# Shaping a nanobody interface with FlgN

The target was the flagellar protein FlgN from Paenibacillus: MAIKQLVLILNRLTEVHEALLETGQEKKQAIIQNDVPLLNQLTSKENKLIKQMGQFEQQRTLVTNDFLLSKGYKASDRITVAEIAKLIFNAEEKGSLLEAQEKLVNVLHELKRVNEINQELVRQSLDFIEFSIDVMSGSEEEWSYRHPDQSAPKSQRAGLFDTRA

The starting nanobody, numbered sequentially rather than by an antibody scheme, was: QVQLQESGGGLVQAGSSLRLACAATGSNSIFSIMGWYRQAPGKQRGMVAIIGRSGSTNYADSVKGRFTISRDNAKNTVYLQMNSLKPEDTATYYCHALDLDGGSSSDALADYWGQGTQVTVSS

Predicted structure:
């Protein structure tokens, strides 16, 4: 039961990351085409998906600790899917968990690649606009957000990637 | 069908306490996750606190140390004790219950929501 719950949440995390991947691929085309209205729309969709991902990550951590408590172990913020799998005797449950982890890890790798490409394209486009006409619009809707190179891109997402169940 | 009924909301001054309760009816099972979400006008609904069947909890950073979630599985009820309330806690608070045991593997229809109860904190 508790392992089925964890698998369901990992599958939801995979679905949200697949939606982010699709959005990132559309965002790439919008950057190339200099389609600012579409880029703004896709960024708003991206922000909604990131919030949803945060909710599922909270649920994943909760279900993981609930499983540990139900087995007489102490709660842990750092336990991995591999460590949880060692506590599972049922081969079907263990296999389902490892499969769900593998799917999520694969999507995360692809999403990282797409995000890196889009960050570089945005930098190039921003540099071009600044170079061409000294008017980076005062519109808060276009480029008022943080420059991509100011993000802390990997450390804050490590918990999602380590599959800390 | 499953119905969630919130109670305990109201208008209070900053620094006061409120206790929300949410009773679930129409289900024989103990929900995998119960919790509280809130939505201020013009904002997206966000998690406040969630609690698992065996008592594990997660809190939003903005409420840690001030709010305490608990559940009574025999009554199918979840509670939110809200202490040291701030004006920024003003929102509609929604009860949420998630049944991961009875739904399909990716079926969001296993989510149940209450109608919401208003909490208003004046300065």
């Amino acid at each position: 039961m508790a392992i089925k719950q964890l698998v369901l949440i990992l599958n939801r995390l995979t679905e949200v990351h697949e939606a982010l991947l699709e959005t990132g691929q559309e965002k790439k085309q919008a950057i190339i085409q200099n389609d600012v209205p579409l880029l703004n729309q896709l960024t708003s969709k991206e922000n909604k998906l990131i919030k949803q991902m945060g909710q599922f990550e909270q649920q994943r951590t909760l279900v993981t600790n609930d499983f540990l408590l139900s087995k007489g172990y102490k709660a842990s913020d750092r336990i991995t899917v591999a460590e949880i799998a060692k506590l599972i005797f049922n081969a079907e449950e263990k296999g389902s968990l490892l499969e769900a982890q593998e799917k999520l890890v694969n999507v995360l790798h692809e999403l990282k690649r797409v995000n890196e490409i889009n960050q570089e394209l945005v930098r190039q486009s921003l540099d071009f606009i600044e170079f061409s006409i000294d008017v980076m619009s005062g519109s808060e809707e276009e480029w008022s957000y943080r420059h991509p190179d100011q993000s802390a891109p990997k450390s804050q997402r490590a918990g999602l990637f380590d599959t800390r169940a | 069908q499953v119905q969630l009924q919130e109670s305990g909301g109201g208008l209070v001054q900053a620094g006061s306490s409120l206790r929300l309760a949410c009773a679930a009816t129409g289900s024989n099972s103990i929900f995998s996750i119960m919790g509280w979400y809130r939505q201020a006008p013009g904002k997206q609904r966000g998690m406040v606190a969630i609690i698992g069947r065996s008592g594990s909890t997660n809190y939003a950073d903005s409420v840690k140390g001030r709010f305490t979630i608990s559940r009574d599985n025999a009554k199918n009820t979840v509670y939110l004790q809200m202490n040291s309330l701030k004006p920024e806690d003003t929102a509609t608070y929604y009860c949420h219950a998630l049944d991961l045991d009875g739904g399909s593997s990716s079926d969001a229809l296993a989510d149940y929501w209450g109608q919401g109860t208003q909490v208003t904190v004046s300065s």

All structures and binding effects here were predicted rather than measured, so experiments might show otherwise.

## The CDR2 and CDR3 loops

The first mutant, S56G in CDR2, was a poorer predicted binder than the starting design, which remained the reference. Serine had hydrogen-bonded to FlgN's D66 and L62 backbone while resting against N65 and D66. Glycine kept only a backbone bond to D66, and the nanobody's N58 lost a hydrogen bond to target Q58.

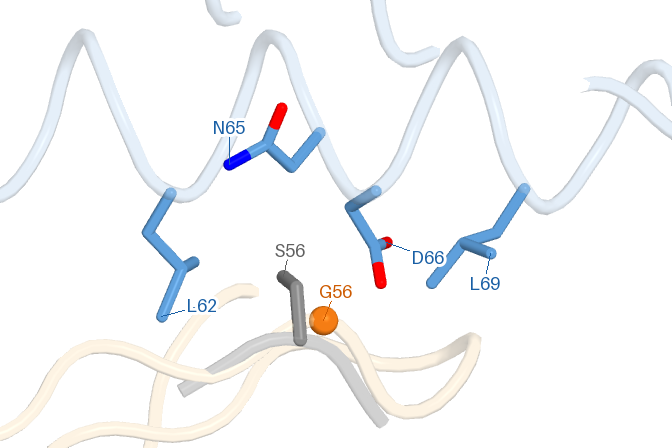
S56G beside FlgN L62, N65, D66 and L69, with the old side chain gray, the new residue orange and target residues blue. In every panel, a dashed line is a polar contact in that particular model; some don't hold up in repeat predictions, and the text doesn't count them.

S105M, in CDR3, left predicted binding about the same and was not kept. Neither serine nor methionine engaged FlgN consistently, so the extra hydrophobic bulk apparently had little to act on.

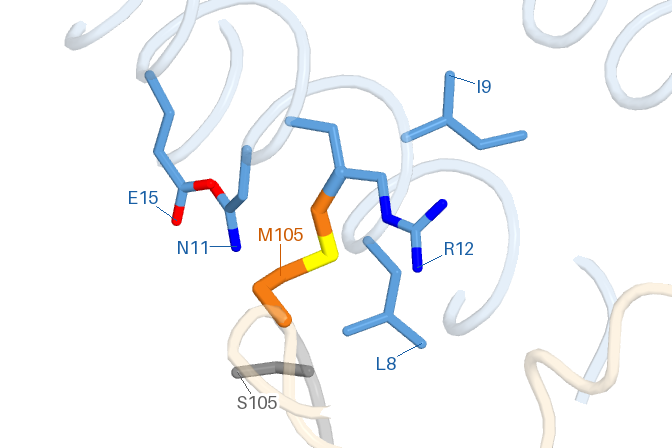
S105M with FlgN L8, I9, N11, R12 and E15.

S56A outperformed the reference in silico and replaced it. Alanine gave up serine's side-chain hydrogen bonds but still lay against target N65 and D66 and kept its backbone bond to D66. Nearby, nanobody S54 gained contact with target S70, although N58 lost some of its hold on FlgN. Together with the glycine result, this suggested that a small side chain was useful here but a hydroxyl was unnecessary.

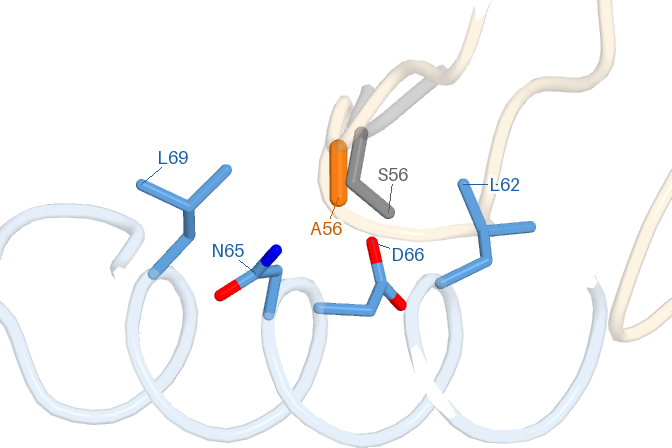
S56A with FlgN L62, N65, D66 and L69.

G52S, also in CDR2, was predicted to weaken binding greatly. Glycine had only grazed target L62 and D66, yet the mutant could not be placed reliably on FlgN. The position may have lacked room for a side chain, or required a backbone shape that glycine adopts most easily.

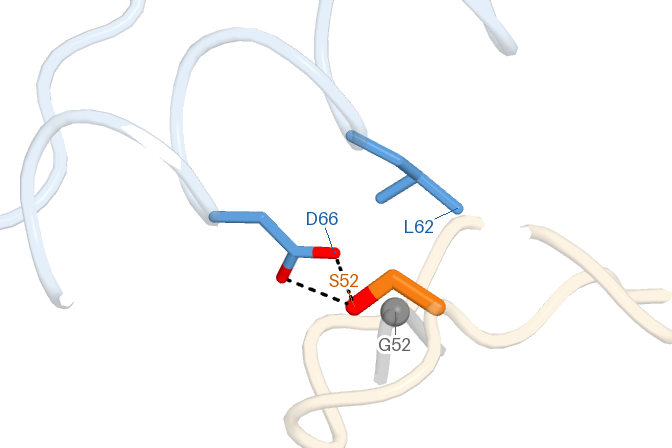
G52S with FlgN L62 and D66.

## CDR1 and CDR2 along the target helix

In CDR1, I33S was predicted to be tolerated but was not adopted. Isoleucine had nestled against target Q59, L62 and V63, whereas serine hydrogen-bonded to Q59. The new polar interaction may have offset the lost hydrophobic contact.

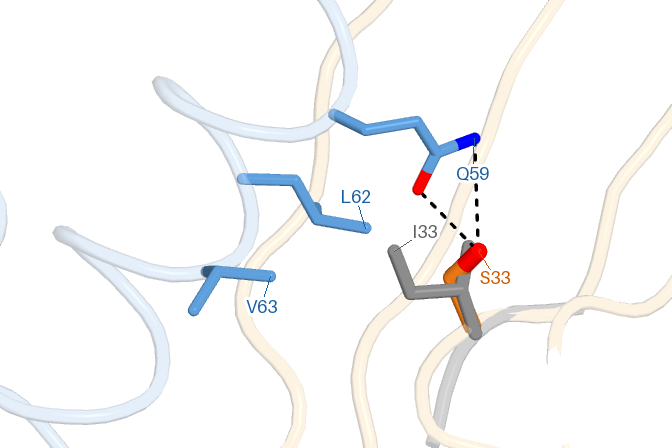
I33S with FlgN Q59, L62 and V63.

The CDR2 mutant R53I was a better predicted binder, making R53I+S56A the reference. Both residues bonded to target D66 through their backbone, and the differences lay elsewhere. Nanobody N58 regained contact with target L62 and the Q58 backbone, framework R45 moved its backbone bond from target K51 to Q55, and CDR3 lost contacts with target I9 and Q5. The benefit may therefore have come indirectly, from how the nanobody settled on the helix.

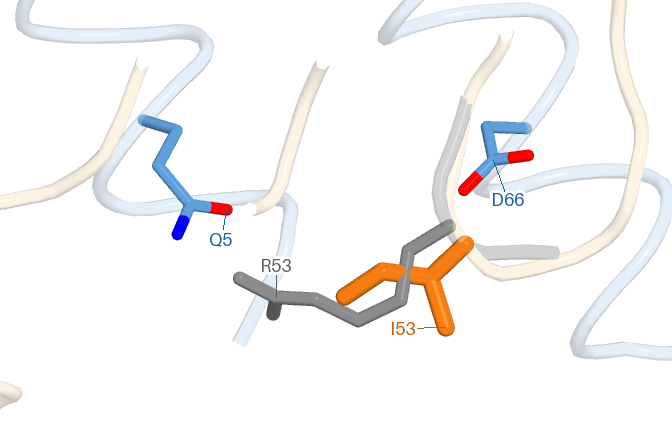
R53I with FlgN Q5 and D66.

I50T, at the start of CDR2, underperformed by a wide margin in silico. Isoleucine had spanned target Q58, Q59 and L62, but the smaller, more polar threonine reached only L62. The nanobody shifted, and its framework residues Q44, R45 and M47 lost their contacts with target K51, Q55 and Q58. Isoleucine's nonpolar bulk probably helped seat this whole face.

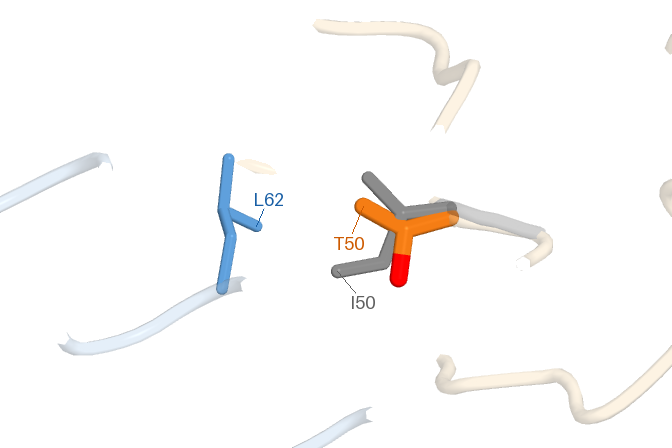
I50T with FlgN L62, the old binder superimposed on the new pose.

N58D, at the other end of CDR2, was expected to be a much weaker binder. Asparagine had hydrogen-bonded to the side chain and backbone of target Q58 and leaned on L62, while aspartate scarcely met either residue. Although similar in size, aspartate is charged and lacks the amide's hydrogen-bond donor, a plausible cause of the loss.

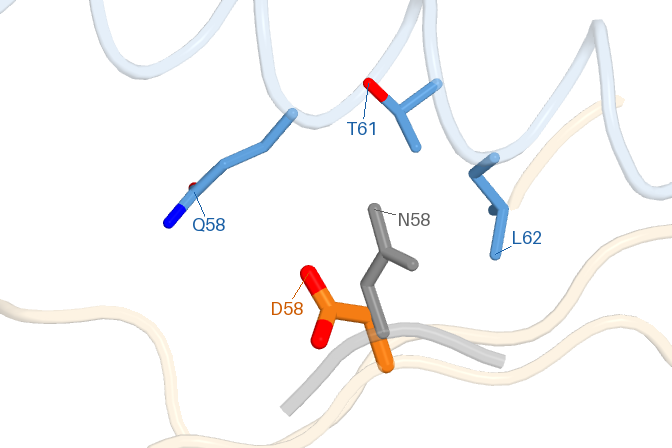
N58D with FlgN Q58, T61 and L62.

## The N-terminal helix of FlgN and the CDR2 turn

Predicted binding hardly moved with D107N in CDR3, and the reference stood. A salt bridge to target K4 became a hydrogen bond to the same lysine, suggesting that the negative charge was dispensable.

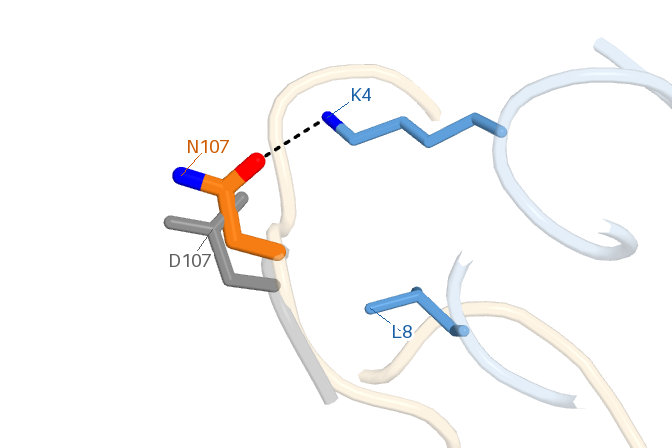
D107N with FlgN K4 and L8.

G55R, in the CDR2 turn, was predicted to be severely damaging. Its backbone bond to target D66 survived, but nanobody N58 lost its contacts with target Q58 and L62. Replacing a flexible glycine with a long, charged residue may have distorted the turn, at a cost that new contacts elsewhere did not repay.

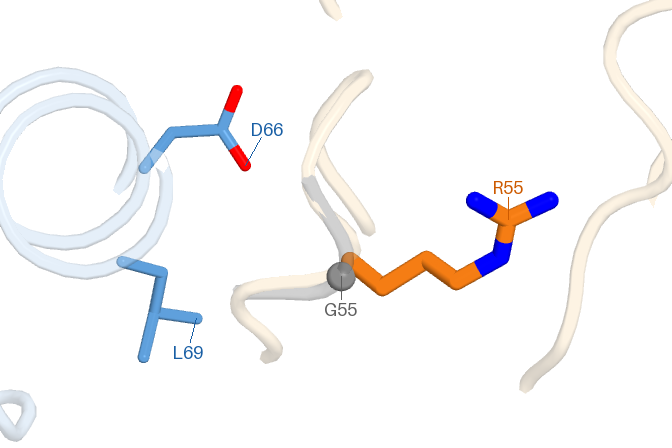
G55R with FlgN D66 and L69.

L109F in CDR3 gave a poorer predicted binder. Leucine had fitted against target L8, I9 and R12. Phenylalanine kept R12 and reached target F56 but left L8 and I9, while nanobody N58 again lost contacts. The rigid ring probably suited this largely aliphatic patch less well.

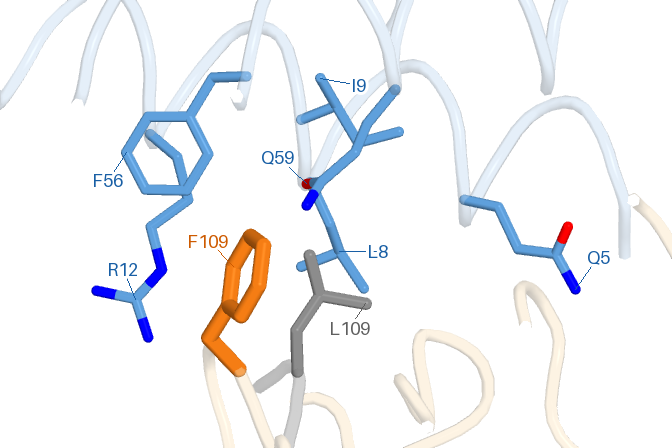
L109F with FlgN L8, I9, R12 and F56, among others.

D111G, also in CDR3, performed on a par with the reference in silico and was set aside. The salt bridge to target R12 disappeared and the nanobody shifted, losing some contacts and gaining others, such as its L100 against target I9. Either the bridge contributed little or the rearrangement compensated for it.

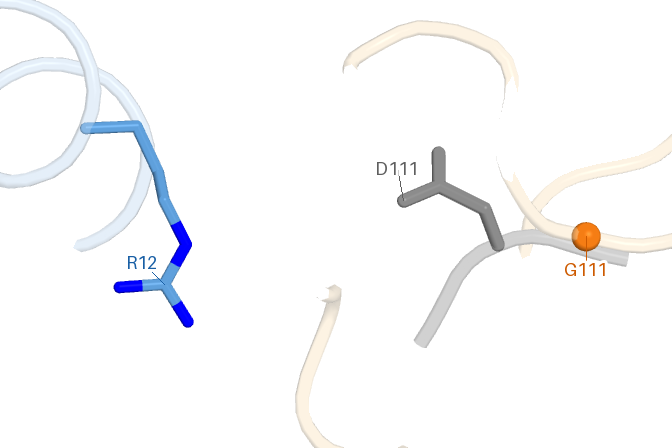
D111G with FlgN R12.

D107S was predicted to be tolerated, again without displacing the reference. Serine gave up the salt bridge to target K4 and only brushed K4 and L8. Even the hydrogen bond that asparagine had made here thus seemed unnecessary.

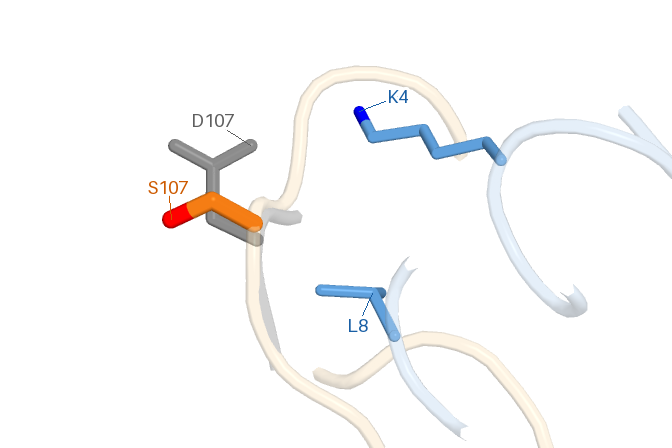
D107S with FlgN K4 and L8.

## Loop positions near FlgN D66 and K4

The CDR2 substitution G52Y was predicted to weaken binding drastically. Where glycine had sat lightly beside target L62 and D66, tyrosine yielded no dependable model of the complex. Since even serine had done the same, the position appeared to need glycine itself.

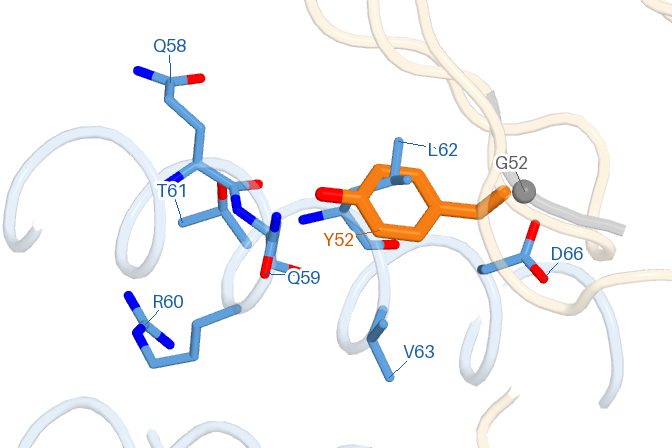
G52Y superimposed on the earlier design's pose, with FlgN Q58 through V63 and D66.

I53V was expected to bind about as well as the reference, so isoleucine stayed. Valine preserved the backbone bond to target D66, and either branched, nonpolar side chain seemed to suit this CDR2 position.

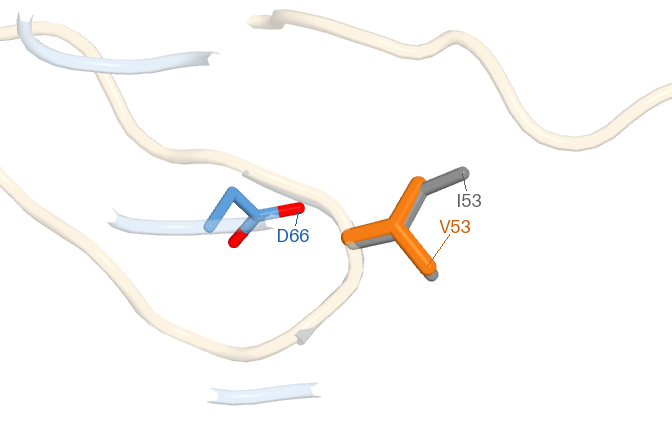
I53V with FlgN D66.

S105Q made no appreciable difference to predicted binding and was not retained. Serine and glutamine each made only glancing contact with target K4. As with methionine, the result pointed to a peripheral role for this CDR3 position.

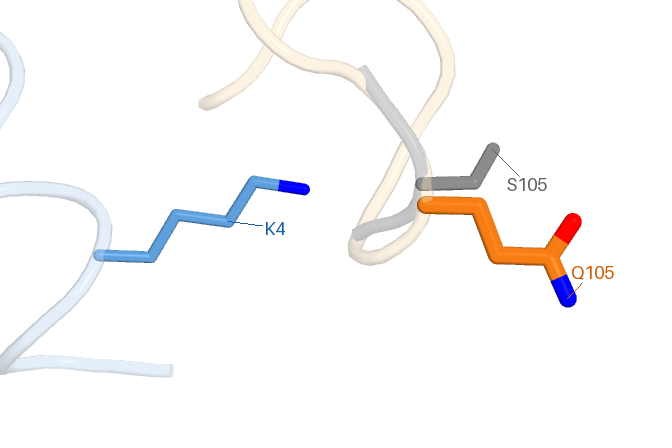
S105Q with FlgN K4.

S54K, in the CDR2 turn, was a far poorer predicted binder. Lysine retained serine's backbone bond to target D66 and its contact with S70, and also pressed against D66. Elsewhere, despite some gains, nanobody I33, R45 and N58 lost contacts with target V63, Q55 and Q58, respectively. A positive charge beside an aspartate might look attractive, but the longer side chain may have unsettled the wider fit.

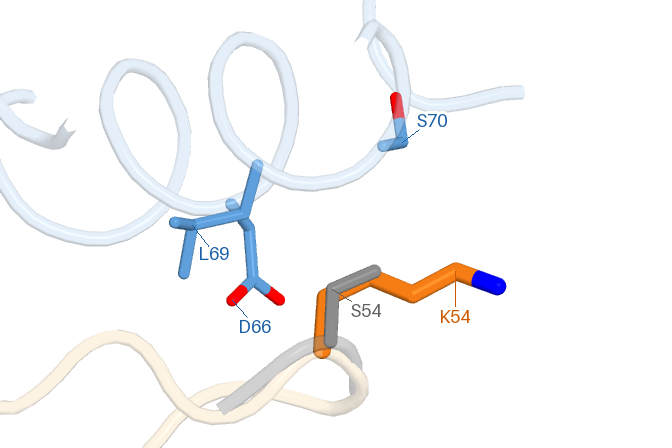
S54K with FlgN D66, L69 and S70.

## The whole interface

The best design was R53I+S56A, a far better predicted binder than the starting nanobody, with a confidently modelled interface. Its sequence was: QVQLQESGGGLVQAGSSLRLACAATGSNSIFSIMGWYRQAPGKQRGMVAIIGISGATNYADSVKGRFTISRDNAKNTVYLQMNSLKPEDTATYYCHALDLDGGSSSDALADYWGQGTQVTVSS

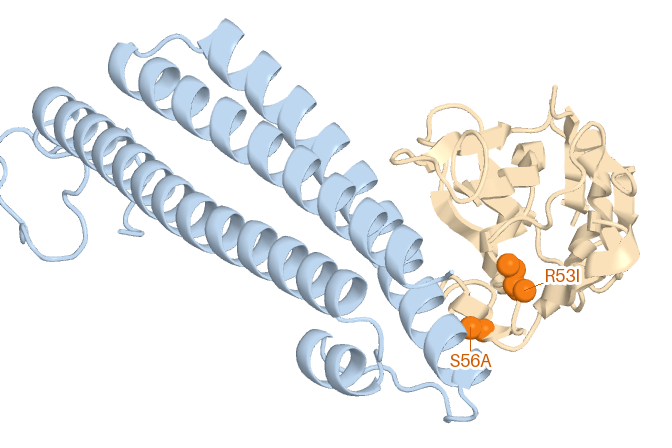
The final complex, with FlgN pale blue, the nanobody pale orange and the R53I and S56A side chains as orange spheres.

The predictions favored an interface carried by CDR2 on the FlgN helix running from Q58 to S70. Nanobody position 50 needed isoleucine's nonpolar bulk and position 58 a neutral hydrogen-bonding amide, both facing target Q58 and L62. Nanobody residues 53 to 56 held target D66 through their backbone, and this turn did best with glycine at 52 and 55, isoleucine or valine at 53, serine at 54 and alanine at 56. In CDR3, they favored aliphatic leucine at 109 against target L8, I9 and R12.

Substitutions at nanobody positions 33 and 105 mattered little, as did removing the salt bridge at either 107 or 111. The changes the predictions argued against were adding side chains to the CDR2 glycines, placing long basic residues at 54 or 55, removing the side chain at 56, making 50 smaller and polar, putting a negative charge at 58 and introducing an aromatic ring at 109.